# Design review: a minibinder for alkyl hydroperoxide reductase

The target is an alkyl hydroperoxide reductase protein from Nitrososphaerota.

Target sequence: MSAVIGEKVPNFGVSEWVQGAPTNFDQEKDHIVLVEVFQVNCPGCFMHALPEAIEIYNKYKDEGVRVIGIATAFEDFDKNTLDNLKMLAETGEVVGETKSAFQMSGQLQEGNKLPYKIPFPLAIKEF

Starting binder: MSRRRVPTFLYELDGGRLIRVFVRDEEPTAEFVRSLGADVDEPEENPDVEAAVRRLIRRLRRR

All structures and effects on binding described here are computed predictions, with no measurement behind them.

## 1. Gly37 to Lys, Arg54 to Met

The binder's loop residue Gly37 grazes target Val9 and Phe25, while Arg54, in helix 2, lies against target Tyr60 and hydrogen-bonds to it. The variant ranks worse than the starting design, which remains the baseline. Lys37 reaches target Asn11, and Met54 still touches Tyr60 but lacks the hydrogen bond. Losing that bond, or glycine's flexibility, may be the cost.

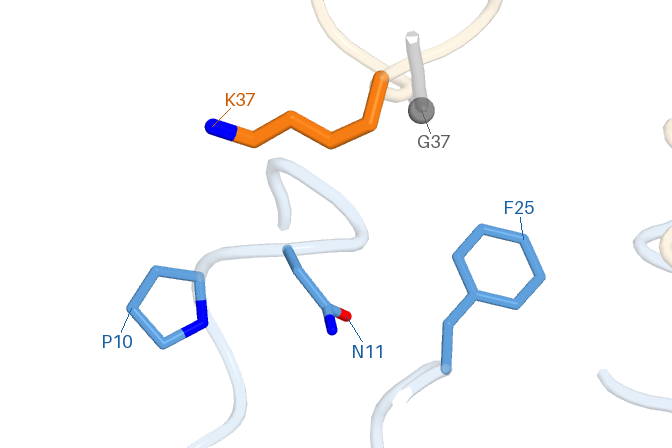
Gly37 to Lys near target Pro10, Asn11 and Phe25, with the old residue gray, the new orange and the target blue. Throughout, dashed lines are the polar contacts of just the one model drawn; the discussion ignores those that don't recur across predictions.

## 2. Val21 to Ala, Arg61 to Glu

Val21, in binder strand 2, rests on target Val37, and Arg61, in helix 2, brushes target Glu63. The predicted effect is neutral, and neither change is kept. Ala21 has no stable contact, Glu61 puts like charge near Glu63, and the binder sits differently, so the tie does not show that the original pose tolerates these changes.

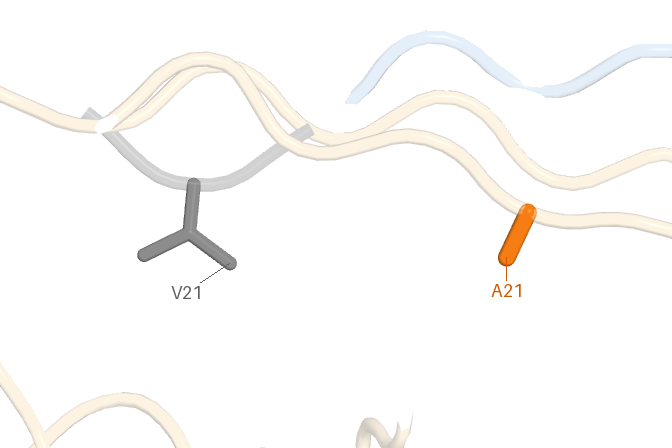
Val21 to Ala, with the old binder overlaid on the new pose.

## 3. Leu18 to Lys, Phe32 to Ile, Leu36 to Ala

Leu18, in strand 2, forms backbone hydrogen bonds with target Val33 and Val35 and touches Leu34. In helix 1, Phe32 meets target Val37, Thr72, Phe74 and Lys125, and Leu36 also meets that lysine. This variant ranks far worse and cannot be reliably placed on the target. Adding charge at one hydrophobic contact while shrinking others probably undermines the interface.

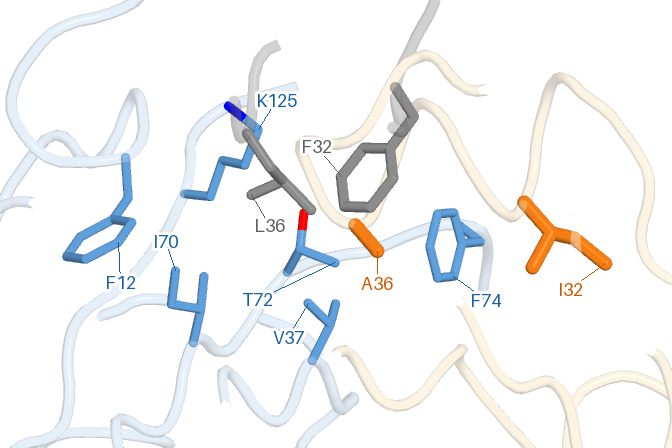
Phe32 to Ile and Leu36 to Ala, overlaid on the earlier pose near target Val37, Phe74 and Lys125.

## 4. Leu60 to Arg

Leu60, late in helix 2, leans on target Ile32. The predicted effect is positive, and Arg60 enters the baseline. It keeps that contact, adds target His31 and hydrogen-bonds to the His31 backbone. Arginine likely suits this spot because its aliphatic stem covers Ile32 while its polar tip reaches the neighboring loop.

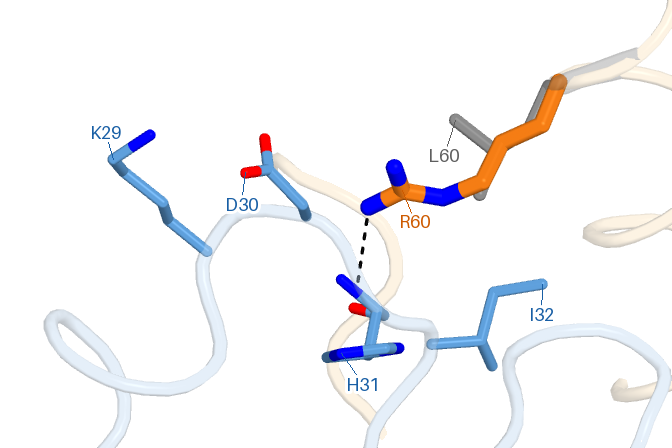
Leu60 to Arg beside target Asp30, His31 and Ile32.

## 5. Arg17 to Tyr, Leu18 to Met

In strand 2, Arg17 lies against target Phe25 and Leu18 against target Leu34. Together the changes rank worse. Tyr17 adds a hydrogen bond to the Phe25 backbone and touches target Val33, Met18 keeps leucine's contacts, and binder Ile19 leaves Phe25. These contacts do not clearly explain the decline.

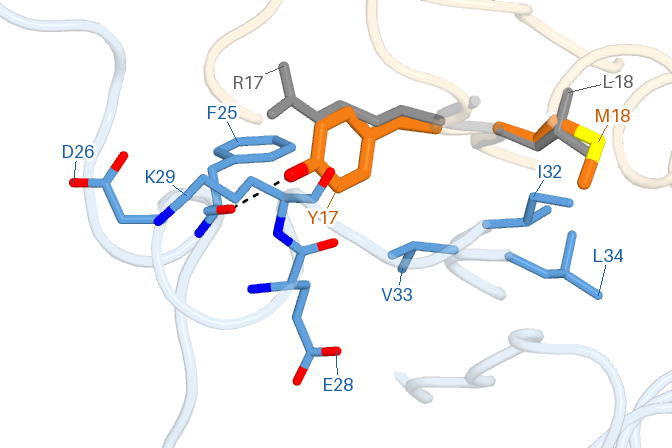
Arg17 to Tyr and Leu18 to Met near target Phe25, Val33 and Leu34.

## 6. Asp14 to Pro, Arg20 to Ser

Loop residue Asp14 has no stable target contact. Arg20, in strand 2, pairs its backbone with target Val35 and Val37, forms salt bridges with Glu36 and Glu52, and hydrogen-bonds to the Ala49 backbone. The variant ranks better and becomes the baseline. Ser20 keeps the strand pairing and hydrogen-bonds to Glu36, although both salt bridges disappear. A small polar residue may fit more easily here, or Pro14 may stiffen its loop.

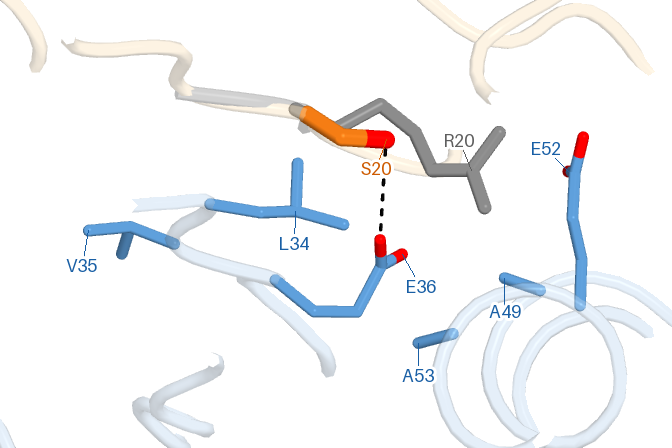
Arg20 to Ser near target Glu36, Ala49 and Glu52.

## 7. Asp41 to Pro, Leu56 to Ala

Asp41 sits in a binder loop without a lasting target contact, and Leu56, in helix 2, touches target Ile32. The ranking is essentially unchanged, so the baseline stands. Pro41 finds no partner and Ala56 still reaches Ile32, suggesting that leucine's extra bulk adds little.

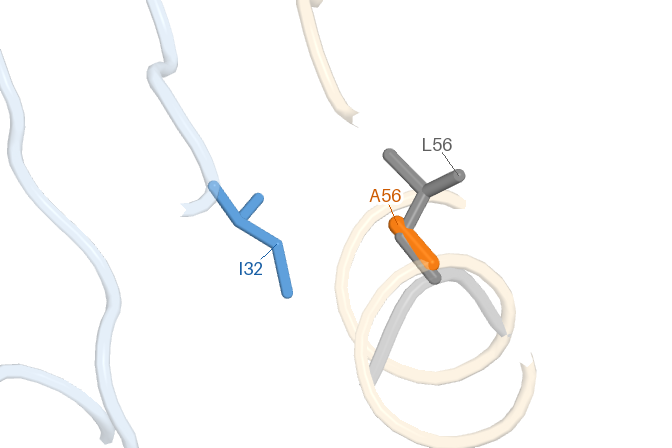
Leu56 to Ala beside target Ile32.

## 8. Gly15 to Leu, Ile19 to Phe

Loop residue Gly15 skims target His31, and Ile19, in strand 2, only brushes target Val35 and Val37. Here the predicted effect is negative. Leu15 gains nothing, but Phe19 settles against target Phe25 and Val35, and binder Arg17 and Arg24 add polar contacts. Those gains leave the result unexplained; perhaps the loop needs glycine's backbone freedom.

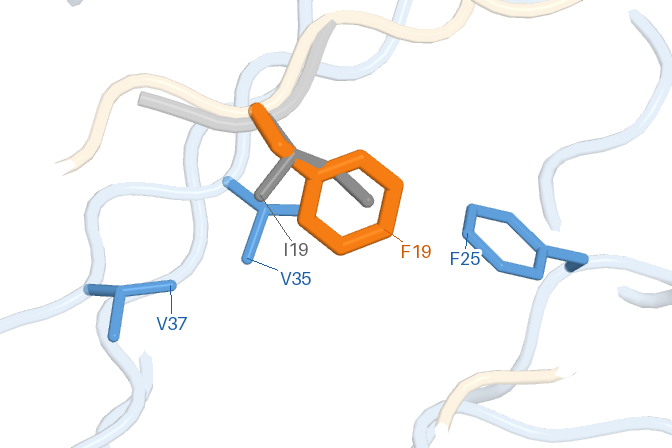
Ile19 to Phe among target Phe25, Val35 and Val37.

## 9. Leu18 to Asn, Asp25 to Glu, Arg60 to Phe

Leu18 pairs with the target strand, loop residue Asp25 makes a backbone hydrogen bond to target Glu75, and Arg60 bonds to the backbone of target Asp30 and His31. The combination ranks worse. All those bonds vanish, as does the one between binder Gly16 and target Val33. Asn18 moves to target Phe25, and Phe60 retains only target Ile32. Disrupted strand pairing is a plausible cause among several.

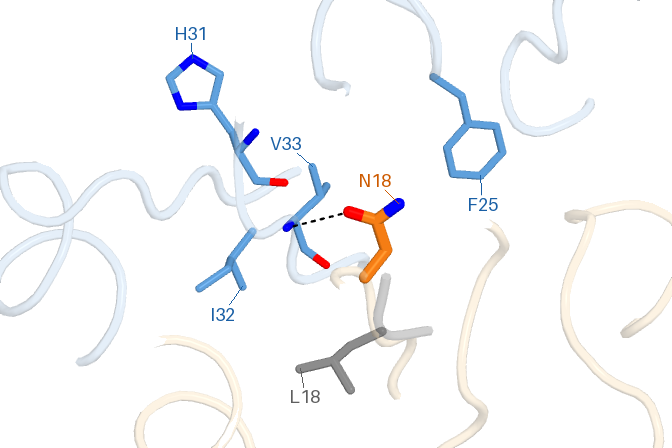
Leu18 to Asn near target Phe25 and Val33, with the old binder overlaid on the new pose.

## 10. Leu18 to Pro

Only Leu18 changes, the residue bonded to target Val33 and Val35 and resting on Leu34. The predicted effect is strongly negative. Pro18 holds no stable contact, the pose shifts, and binder Gly16, Phe32 and Arg60 also lose interactions. Proline lacks a backbone NH and fits strands poorly, so it probably breaks the pairing that positions the binder.

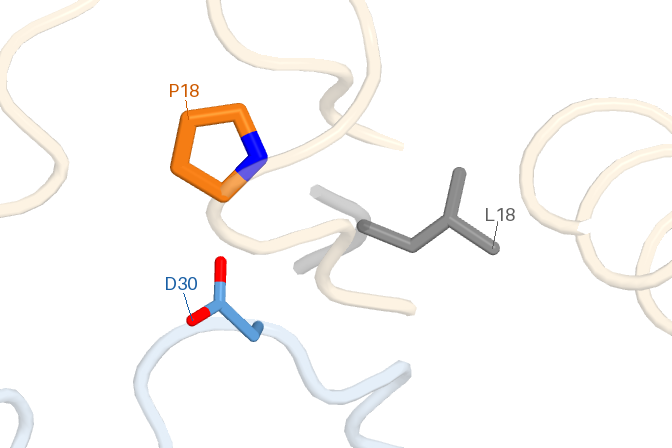
Leu18 to Pro near target Asp30, with the old binder overlaid on the new pose.

## 11. Asp41 to Pro, Val49 to Leu, Leu56 to Ala

In helix 2, Val49 contacts target Leu34, Glu52 and Ile56, and Leu56 contacts target Ile32; binder Asp41 has no regular partner. The variant ranks level with the baseline and is not adopted. Leu49 keeps Leu34 and Glu52 but loses Ile56, while Ala56 retains Ile32. Given variant 7, leucine at 49 appears merely tolerated in this setting.

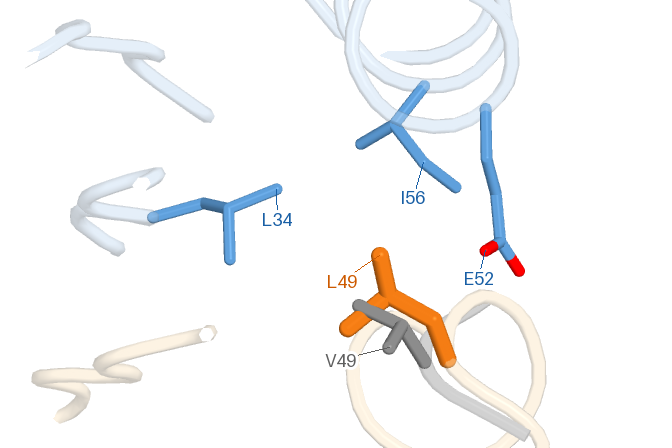
Val49 to Leu near target Leu34, Glu52 and Ile56.

## 12. Phe32 to Ile, Leu36 to Phe, Ile57 to Phe

Phe32 occupies the patch around target Phe74, Leu36 touches target Phe12 and Lys125, and Ile57, in helix 2, meets target Ile32, Tyr60 and Val65. The ranking worsens. Both new phenylalanines reach additional residues, but the binder's Ile32 keeps only Phe74, and its Val53 and Arg54 lose packing. Position 32 may be underfilled, or Phe57 may push helix 2 outward.

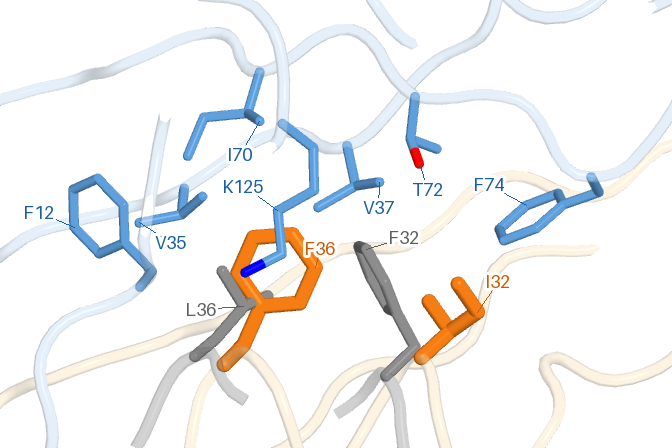
Leu36 to Phe and Phe32 to Ile near target Phe12, Val37, Phe74 and Lys125.

## 13. Asp25 to Pro, Phe32 to Ser, Leu56 to Arg

Asp25 bonds to target Glu75, Phe32 covers the target's Phe74 patch, and Leu56 touches target Ile32. Their replacement has a negative predicted effect. Pro25 loses contact, Ser32 merely grazes target Lys125, and Arg56 keeps Ile32. The missing aromatic ring is the likeliest cause, consistent with variants 3 and 12, though none isolates it.

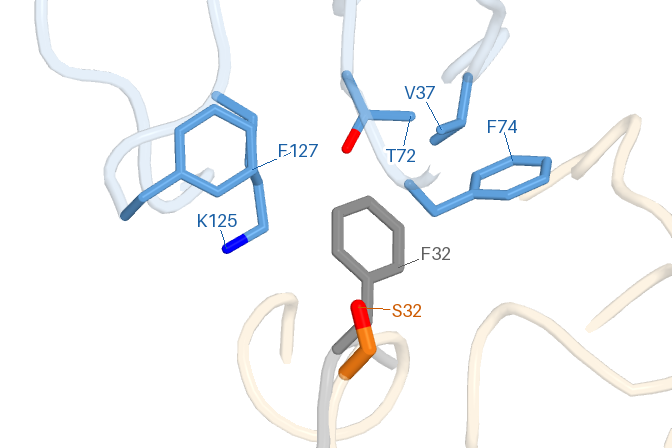
Phe32 to Ser near target Val37, Thr72, Phe74 and Lys125.

## 14. Phe22 to Met, Thr29 to Ala, Val49 to Leu

Phe22, ending strand 2, lies against the target's helical Gly44, Cys45 and Ala49. Thr29, in helix 1, has no stable contact, and Val49 meets target Leu34, Glu52 and Ile56. The variant ranks far better, and all three changes join the baseline.

Met22 keeps Gly44 and Cys45, while Leu49 retains valine's partners and adds a backbone hydrogen bond to Glu52. Binder Ile19 and Val23 gain packing with target Val35 and Phe74, respectively, though binder Glu50 and Arg60 give up some contact. Flexible methionine may let the strand seat better, but Ala29 could stabilize its helix, and the contributions cannot be separated.

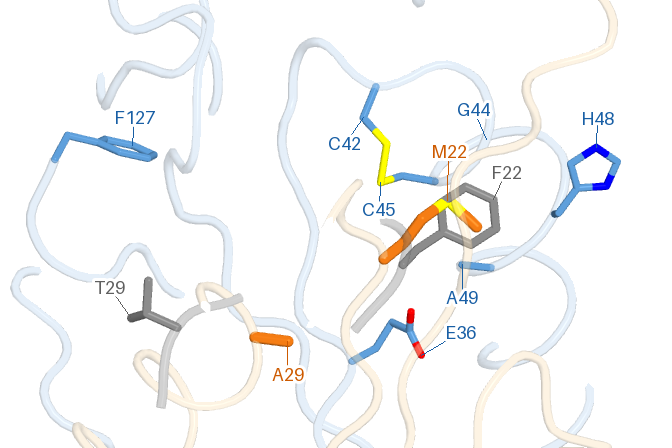
Phe22 to Met and Thr29 to Ala, with target Gly44, Cys45, Ala49 and Phe127.

## 15. Asp39 to Glu

Loop residue Asp39 makes no persistent target contact. The predicted effect is neutral, leaving the baseline in place. Glu39 is equally unengaged, which probably explains the tie. Elsewhere, binder Arg5 reaches target His48, and binder Ser35 loses its hydrogen bond to target Lys125.

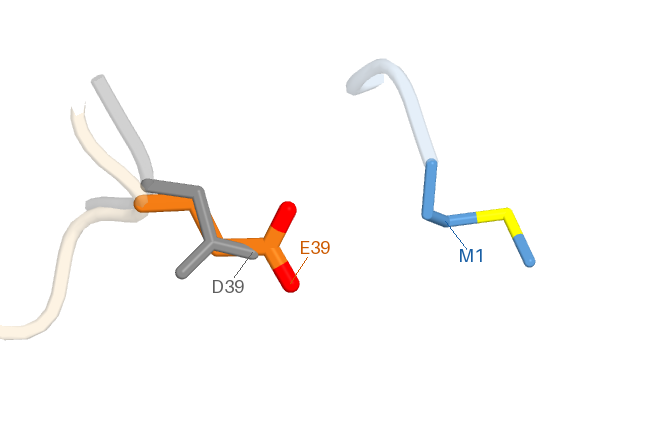
Asp39 to Glu near target Met1.

## 16. Pro28 to Glu, Asp39 to Glu, Asp41 to Pro

Pro28, in helix 1, rests on target Phe74, while neither loop aspartate holds the target. This set ranks far worse. None of the new residues makes stable contact, the pose shifts, and binder Val21 and Phe32 lose Phe74. Since the loop changes appear in neutral variants, the main suspect is charged Glu28 replacing proline beside an aromatic ring.

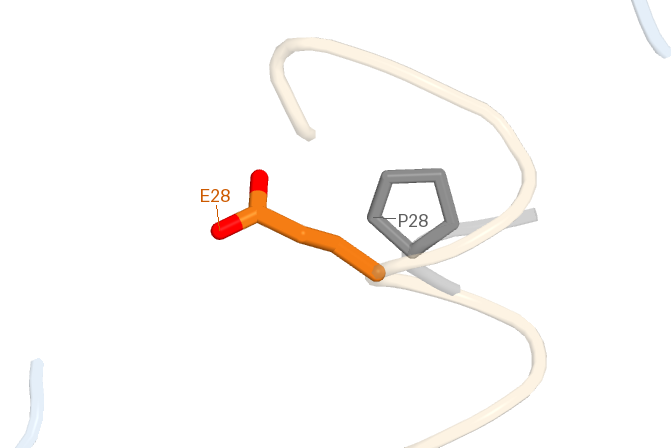
Pro28 to Glu, with the old binder overlaid on the new pose.

## 17. Leu56 to Ala

Leu56, which contacts target Ile32, now changes alone. The variant ranks about the same and is not kept. Ala56 preserves the contact, again suggesting that size matters little here. Binder Glu31 and Phe32 gain target Phe127, while binder Ser35 loses its bond to target Lys125.

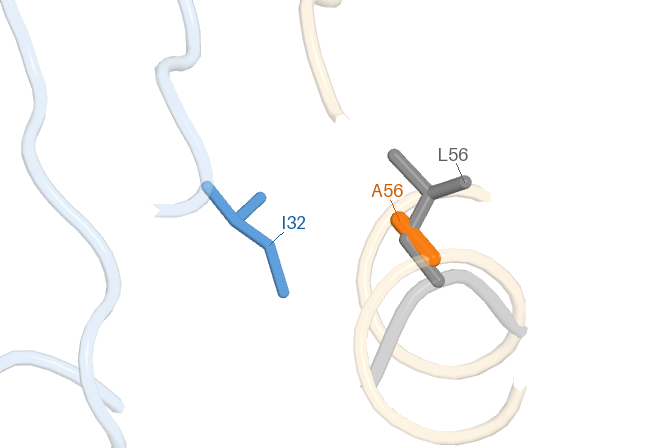
Leu56 to Ala next to target Ile32.

## The final design and what the predictions favor

Variant 14 is the best design, ranking far better than the start with a confidently predicted interface. It carries Asp14 to Pro, Arg20 to Ser, Phe22 to Met, Thr29 to Ala, Val49 to Leu and Leu60 to Arg.

Final binder: MSRRRVPTFLYELPGGRLISVMVRDEEPAAEFVRSLGADVDEPEENPDLEAAVRRLIRRRRRR

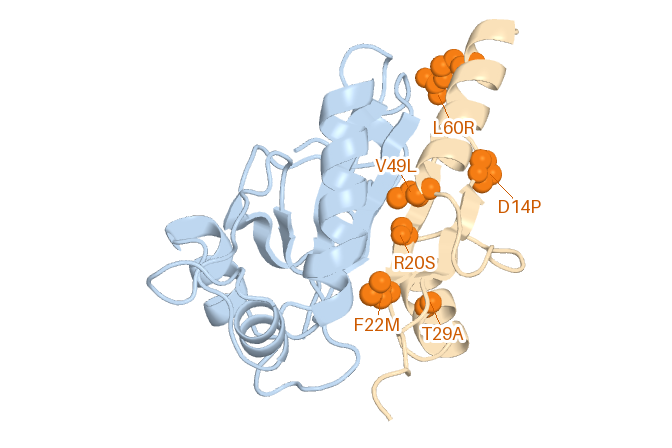
The final complex, with the target pale blue, the binder pale orange and side chains that differ from the start as orange spheres.

The predictions favor a binder that extends the target's sheet, with positions 16, 18 and 20 backbone-bonded to target Val33, Val35 and Val37. Leucine is preferred among the residues tried at 18. Small, polar Ser20 and flexible Met22 belong to the favored combination, though neither is tested alone.

Hydrophobic contacts flank this pairing. Binder Val21, Val23, Pro28 and aromatic Phe32 gather around target Phe74, while aliphatic Leu49, Val53 and Ile57 cover target Ile32, Leu34, Ile56, Tyr60 and Val65. Long polar side chains suit the rim, where Glu50 and Arg54 hydrogen-bond to target Tyr60 and Arg60 reaches the target backbone at Asp30.

Binder positions 39, 41 and 56 appear tolerant. The predictions argue most directly against proline at 18 and, from combined changes, against polar residues at 18, glutamate at 28 and smaller side chains at 32. They also give no support to adding aromatic bulk at 17, 19, 36 or 57 simply to gain contacts.